Engineer: The target is the cell division protein ZapC from Idiomarina loihiensis: MESESHWLWLFNTESGKLSVKLSDTDVFDTPYKPSQLVNIHFNEQMMDIEDATTFQIVSETLEAYPADKMPCAPQNAALNATAWCRFGRPQMPQSWHFQKSDISEWPLERRLCELNSGFDQGLFLILDTDDEFATCLLLSEGMQLSAIKSLRQYHVIKVTLNRLLPATVDLALSAQSNWGQQLA

The starting design is an antibody Fv, its heavy chain (HC) and light chain (LC) each numbered sequentially: VH: QVQLVQSGAEVKKPGASVKLSCKASGYTFTEYYINWVRQAPGKGLEWIAAIKPSEGYTYYNEKFQGRATLTADKSTSTAYMQLSSLRSEDTAVYFCARDTPRYWIRGWFDYWGQGTTVTVSS VL: DIVMTQSPSSLSASVGDRVTITCQASQGISSAVAWYQQKPGKAPKALIYSASTLYSGVPDRFTGSGSGTDFTLTISSLQPEDFADYFCQQSSDYPYTFGGGTKVEIK

Computed backbone of the complex, before any changes:
Amino acid sequence: MESESHWLWLFNTESGKLSVKLSDTDVFDTPYKPSQLVNIHFNEQMMDIEDATTFQIVSETLEAYPADKMPCAPQNAALNATAWCRFGRPQMPQSWHFQKSDISEWPLERRLCELNSGFDQGLFLILDTDDEFATCLLLSEGMQLSAIKSLRQYHVIKVTLNRLLPATVDLALSAQSNWGQQLA
Amino acid sequence: QVQLVQSGAEVKKPGASVKLSCKASGYTFTEYYINWVRQAPGKGLEWIAAIKPSEGYTYYNEKFQGRATLTADKSTSTAYMQLSSLRSEDTAVYFCARDTPRYWIRGWFDYWGQGTTVTVSS
Amino acid sequence: DIVMTQSPSSLSASVGDRVTITCQASQGISSAVAWYQQKPGKAPKALIYSASTLYSGVPDRFTGSGSGTDFTLTISSLQPEDFADYFCQQSSDYPYTFGGGTKVEIK
């Protein structure tokens, strides 16, 4: 496999979706169409150093989890995350789909979260946070949001911080480390 | 051609305040964080705070909580840091530095201002 | 706060020598480490980010390595312009923190 320094952004002529050319014969399709994106006036464009670095760090972060605890291939999630971080259109918050939590701050180091719609609870990768909001990419294969609406894998949603829950995979690891905390 | 040009040296008495400026050029000012870092004479680097000019979000090192205030003027592409209740320990060179908006690679200071010397003495 | 413990605090070396500087984080920070060079009276200059990625225009004699808690900056063949102070810095969580620095002096 070639290094990401040779990777190109383009649009797949058949699907119309933003894609990454990994080699002469290997193209990765994101689920994102031009209507979801900004700054896309190009035919082909090399990944810049920030794209490549984002891909590397997201990949390494997800690869640190046991493979059986992740609902996605880390490389695929990292490619989609890099694409959205570079070209994703700013979103309006859609917090009403999700149950509230007690959280008012989110530590920078927490890169995974879960959201609970009352119908389903999904694992998300955080793409950005600020004082009020988190932009989250769905890692789970799908998530029912209401009786008639669902969110597909790798799609992005923006919510207020008080909808974020700690990821179950992080809680399991923390419990192993902090044995005396709640069990004594 | 990214440049961060800082205001000139300041001499202050203990208990006074100082307001430092950092004028950005060569990029879209509102898209990047501006961080403030200081270095006391012969010492290492100490991060003070960061601001995202577009929203005005700020993050402070708790060591400076209540004393440091960051602001930004989008129309002049200038970031400001005010430090109050100055002490002799605040004598240092104060740098501004640019940080990427990209969440996953944030904390990477790619361009630095030339520094502003602040001397606090009786 | 995440403490970055850098060593040595100073070293003397000759042109052509291999120099190694280490930095240890007080907790796991994955690859969230940058390295800076600073010459007297100047602002720091970025060398390496994400533990091992060179900033554009930085000579390839500089090498970063490590993950988790232990990080290393290596200069494979020291040049006259490399005599400076060097700092590691973590970006895993606020507040961002720096190592105490390493002064590399000519022997």

How does it sit?

Analyst: Every structure and binding effect here is computed, not measured. HC CDR-H3 dominates. HC Trp104 lies against target Ile57, Val58 and Leu125, and HC Tyr103 against target Leu108, Arg111 and the strand from Ile126 to Asp128. HC Arg102 forms salt bridges with target Asp48, Glu50 and Asp51, and HC Arg106 with target Asp128. HC CDR-H2 faces the target's acidic Asp130 to Glu132 loop, while LC CDR-L3 meets target Leu108 and Glu109.

Engineer: What happens with HC Tyr57 to Lys plus HC Ile105 to Tyr?

Analyst: The mutant underperforms badly in silico and is dropped. HC Tyr57 originally rests on the acidic loop, hydrogen-bonding to target Glu132, and HC Ile105 meets target Glu50 and Thr53. The mutant cannot be placed reliably. Tyrosine may be too bulky against that helix, but neither mutation is isolated here.

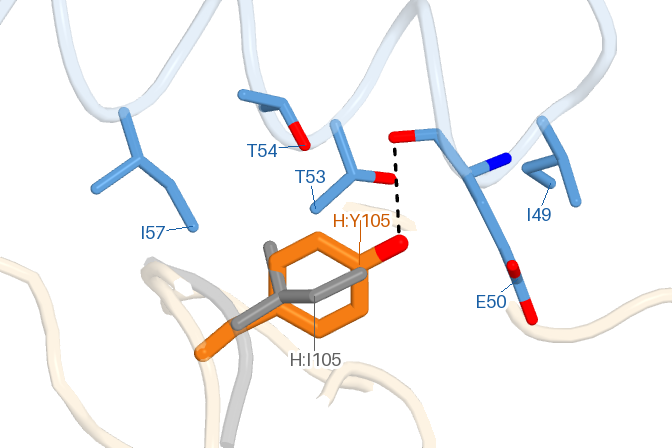
HC Ile105 to Tyr near target Glu50 and Thr53, with the old side chain gray, the new one orange and target residues blue. These views use one predicted model apiece and draw its polar contacts as dashes; the text counts only contacts that most of the models share.

Engineer: And HC Trp104 to Phe with LC Thr53 to His?

Analyst: That comes out far behind in the prediction, so the parent sequence stays. No dependable arrangement emerges. Phenylalanine is smaller and lacks the ring NH, so it may forfeit both hydrophobic contact and tryptophan's hydrogen bond to the target Ile126 backbone. LC Thr53 has no stable contact beforehand, though its mutation could contribute.

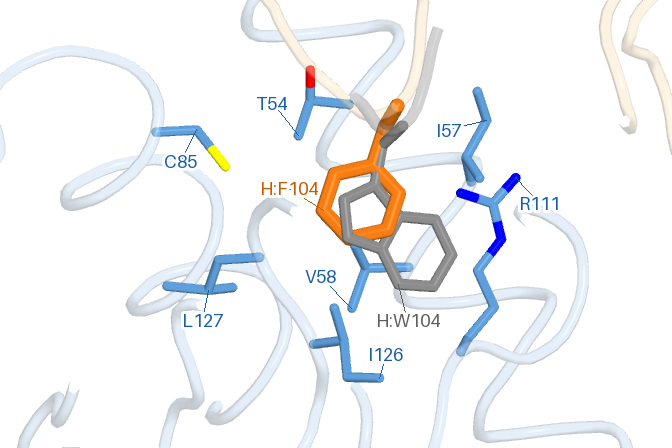
HC Trp104 to Phe among target Ile57, Val58, Arg111 and Ile126.

Engineer: What about LC Ser91 to His with LC Asp93 to Ser?

Analyst: This pair outperforms in silico and becomes the parent sequence. LC Asp93 hydrogen-bonds to the target Leu108 backbone but puts a negative charge beside target Glu109. Serine gives up the bond and still touches Glu109, plausibly relieving repulsion. LC Ser91 grazes target Leu108, while histidine finds no lasting partner. Contacts also appear elsewhere, including LC Ser50 against target Ile57. The credit cannot be divided between the mutations.

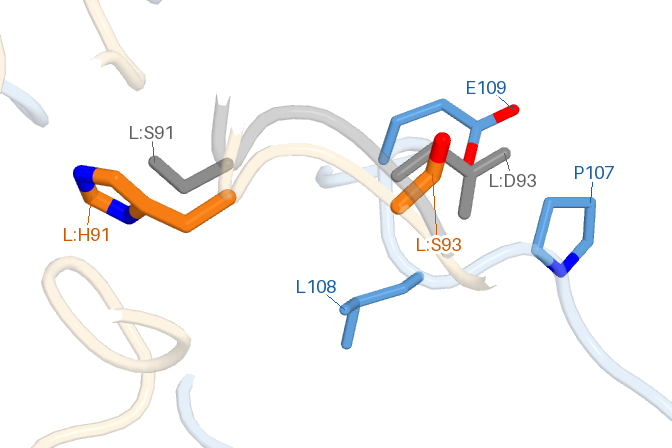
LC Asp93 to Ser and LC Ser91 to His, with target Pro107, Leu108 and Glu109.

Engineer: How does HC Glu55 to Arg fare?

Analyst: It comes out slightly ahead in the prediction and is kept. Glutamate sits near the like-charged target Asp130, whereas arginine makes a salt bridge with target Glu132. A positive charge seems to suit this loop better.

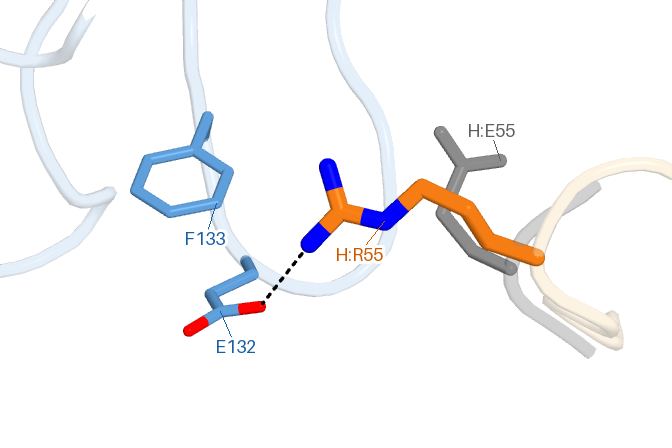
HC Glu55 to Arg beside target Glu132 and Phe133.

Engineer: LC Ser92 to Gln?

Analyst: The prediction is about level, and serine stays. It only brushes target Leu108 and Glu109, while the longer glutamine settles against Glu109. HC Arg55 also gains a salt bridge to target Asp130, but the added contacts bring no evident benefit.

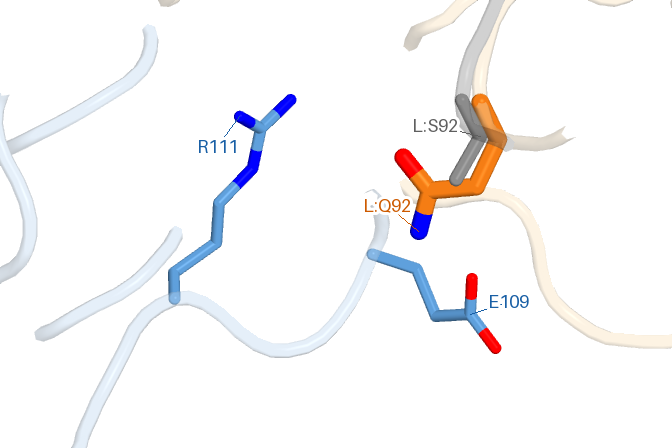
LC Ser92 to Gln near target Glu109 and Arg111.

Engineer: And LC Ser92 to Lys?

Analyst: Lysine underperforms in silico and is discarded. It too reaches target Glu109, but it brings a positive charge near target Arg111, which may explain the setback. LC Tyr96 also loses target Leu108, and HC Trp104 loses target Thr54.

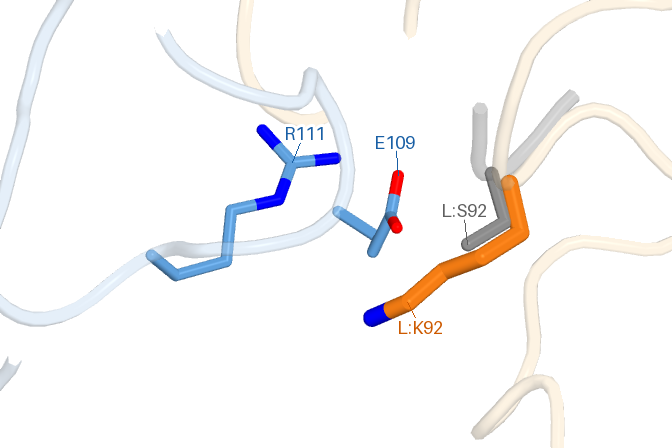
LC Ser92 to Lys near target Glu109 and Arg111.

Engineer: What does HC Arg102 to His do?

Analyst: It falls far behind in the prediction, leaving the parent sequence unchanged. Histidine touches target Glu50 and Cys85 and hydrogen-bonds to target Thr54, but the salt bridges to target Asp48, Glu50 and Asp51 vanish. A shorter, mostly neutral side chain probably serves that acidic cluster poorly in this setting.

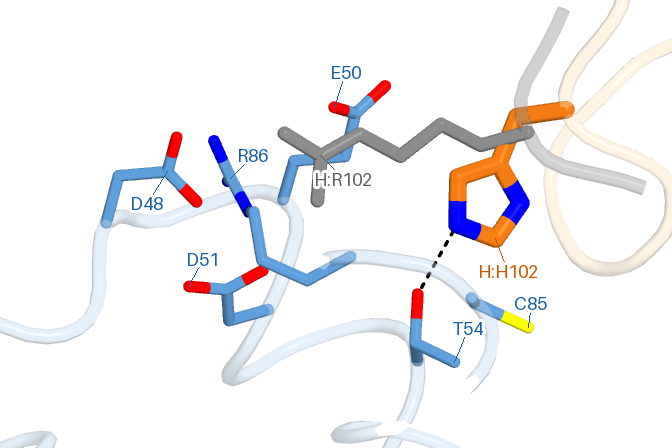
HC Arg102 to His among target Asp48, Glu50, Asp51, Thr54 and Cys85.

Engineer: How about LC Ser92 to Asn?

Analyst: Asparagine outperforms serine in silico and is carried forward. Both merely skim target Leu108 and Glu109, so the contacts do not explain the gain.

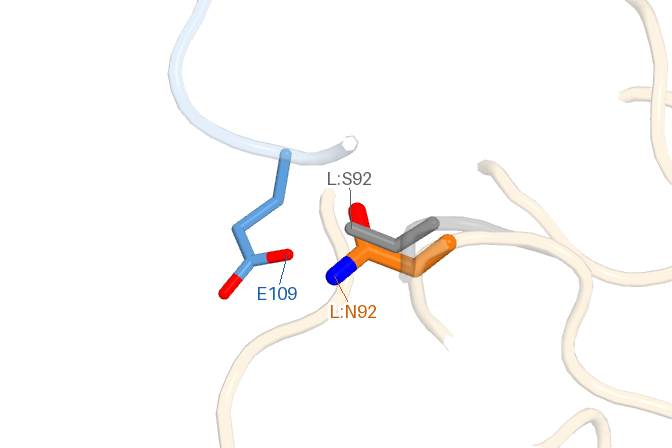
LC Ser92 to Asn beside target Glu109.

Engineer: Suppose HC Arg102 to His comes with HC Ile105 to Leu?

Analyst: The mutant roughly ties with the parent sequence in silico and is not adopted. Histidine again trades the salt bridges for target Thr54 and Cys85, while leucine keeps isoleucine's contacts with target Glu50 and Thr53. Leucine may compensate by fitting the helix better, although the parent sequence now also carries LC Asn92.

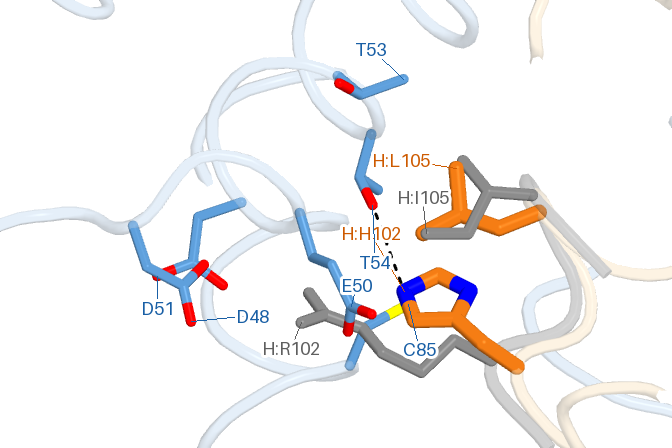
HC Arg102 to His and HC Ile105 to Leu, with target Glu50, Thr53, Thr54 and Cys85.

Engineer: What about HC Tyr57 to Lys alone?

Analyst: The prediction hardly moves, and tyrosine stays. Tyrosine spans target Asp130 to Glu132, while lysine touches only Asp131 and loses the hydrogen bond to Glu132. Its charge may offset the lost contact. This points to HC Ile105 to Tyr as the likelier problem in the earlier pair, though the background differs.

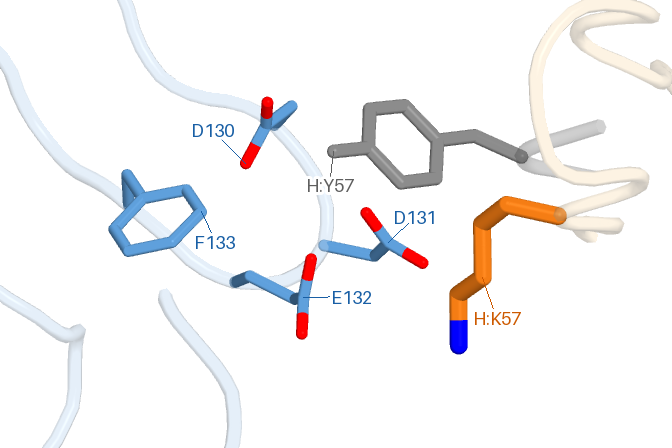
HC Tyr57 to Lys along target Asp130, Asp131 and Glu132.

Engineer: And HC Tyr33 to Ser with HC Ile105 to Val?

Analyst: Together they underperform by a wide margin in silico, and neither is kept. HC Tyr33, in CDR-H1, lightly touches target Thr129, while serine has no consistent contact. Valine retains target Thr53 but loses Glu50. Both side chains shrink, perhaps loosening the fit, and either could be responsible.

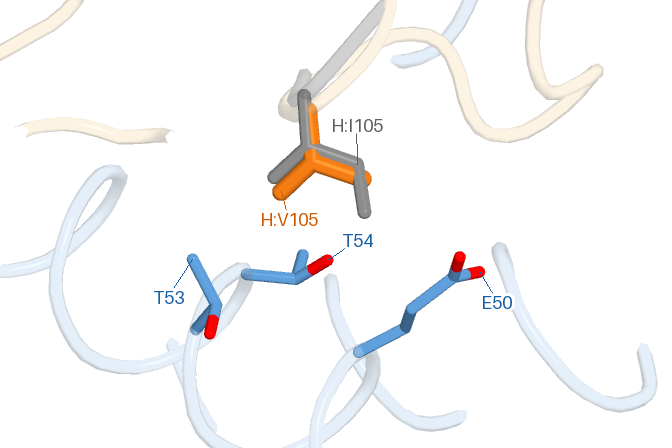
HC Ile105 to Val near target Glu50, Thr53 and Thr54.

Engineer: How do HC Ala50 to Arg and HC Ile105 to Leu do together?

Analyst: They come out ahead in the prediction, and both join the parent sequence. HC Ala50, in CDR-H2, has no stable partner, whereas arginine reaches target Asp131 for a salt bridge. Leucine preserves the contacts with target Glu50 and Thr53. Elsewhere, HC Trp104 gains target Leu127 and HC Arg102 loses target Asp48. The new charge pair is a plausible cause, but leucine may contribute.

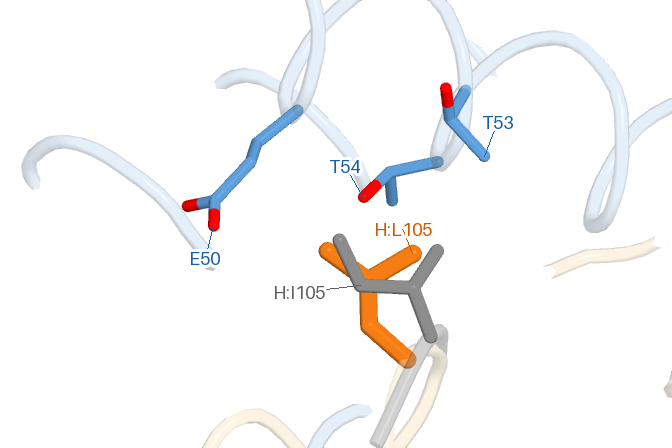
HC Ile105 to Leu near target Glu50, Thr53 and Thr54.

Engineer: HC Tyr33 to His?

Analyst: It comes out behind in the prediction and is set aside. Tyrosine's faint contact with target Thr129 and Asp130 disappears, and HC Tyr103 loses its packing against target Leu108 and its hydrogen bond to target Arg111. HC Tyr33 may therefore help position CDR-H3.

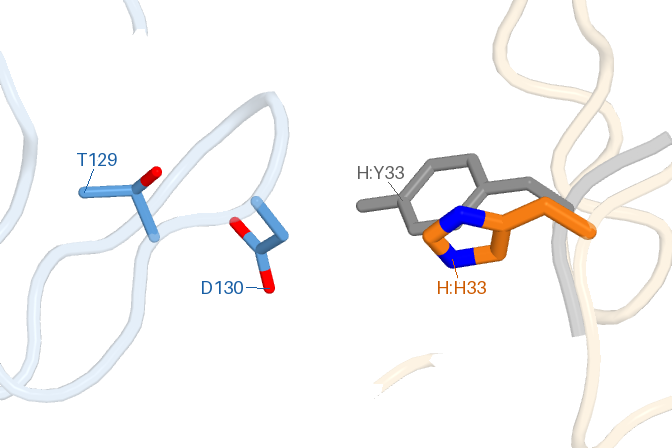
HC Tyr33 to His near target Thr129 and Asp130.

Engineer: And HC Tyr33 to His with HC Tyr103 to Ile?

Analyst: This mutant underperforms heavily in silico, so the parent sequence stands. Histidine again makes no persistent contact. Isoleucine stays against target Leu127 to Thr129, and its backbone hydrogen-bonds to target Arg111. However, it loses tyrosine's packing with target Leu108, Arg111 and Ile126, and the bond to the Leu108 backbone. The drop exceeds that for HC Tyr33 to His alone, suggesting the long aromatic side chain matters.

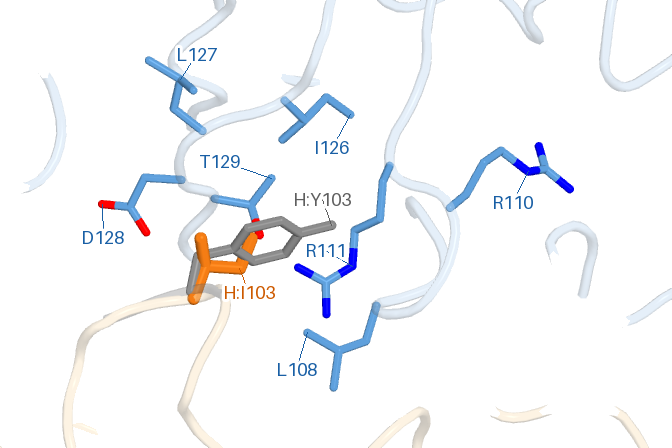
HC Tyr103 to Ile among target Leu108, Arg111 and Ile126 to Thr129.

Engineer: Which design is best overall?

Analyst: The one combining HC Ala50 to Arg, Glu55 to Arg and Ile105 to Leu with LC Ser91 to His, Ser92 to Asn and Asp93 to Ser. It comes out far ahead of the start in the prediction, with a confidently modelled interface: VH: QVQLVQSGAEVKKPGASVKLSCKASGYTFTEYYINWVRQAPGKGLEWIARIKPSRGYTYYNEKFQGRATLTADKSTSTAYMQLSSLRSEDTAVYFCARDTPRYWLRGWFDYWGQGTTVTVSS VL: DIVMTQSPSSLSASVGDRVTITCQASQGISSAVAWYQQKPGKAPKALIYSASTLYSGVPDRFTGSGSGTDFTLTISSLQPEDFADYFCQQHNSYPYTFGGGTKVEIK

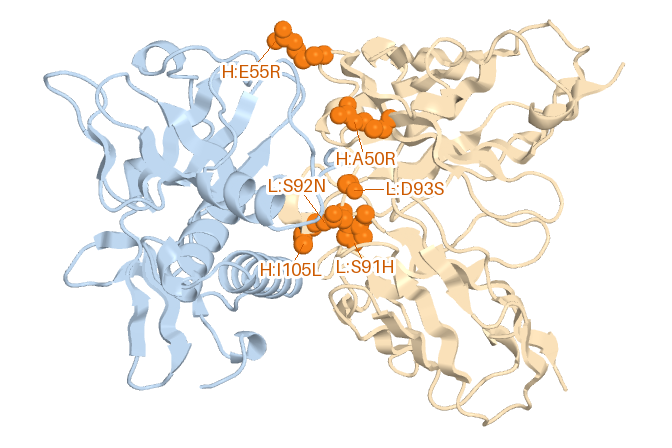
The final complex, with the target pale blue, the binder pale orange and side chains differing from the start as orange spheres.

Engineer: So what does this target want from a binder?

Analyst: The predictions favor an aromatic core, HC Tyr103 and Trp104, that covers hydrophobic surface and hydrogen-bonds to the target backbone. Around it they favor arginines facing acids: HC Arg102 at target Glu50 and Asp51, and HC Arg106, Arg50 and Arg55 at target Asp128, Asp131 and Glu132. Leucine suits HC position 105, whereas tyrosine and valine appear only in losing pairs. Near target Glu109 and Arg111, small neutral polar residues, LC Asn92 and Ser93, fare best. The predictions argue against placing like charges together, shrinking the aromatic core, replacing HC Arg102 with histidine on its own, or treating HC Tyr33 as expendable because its contact is light.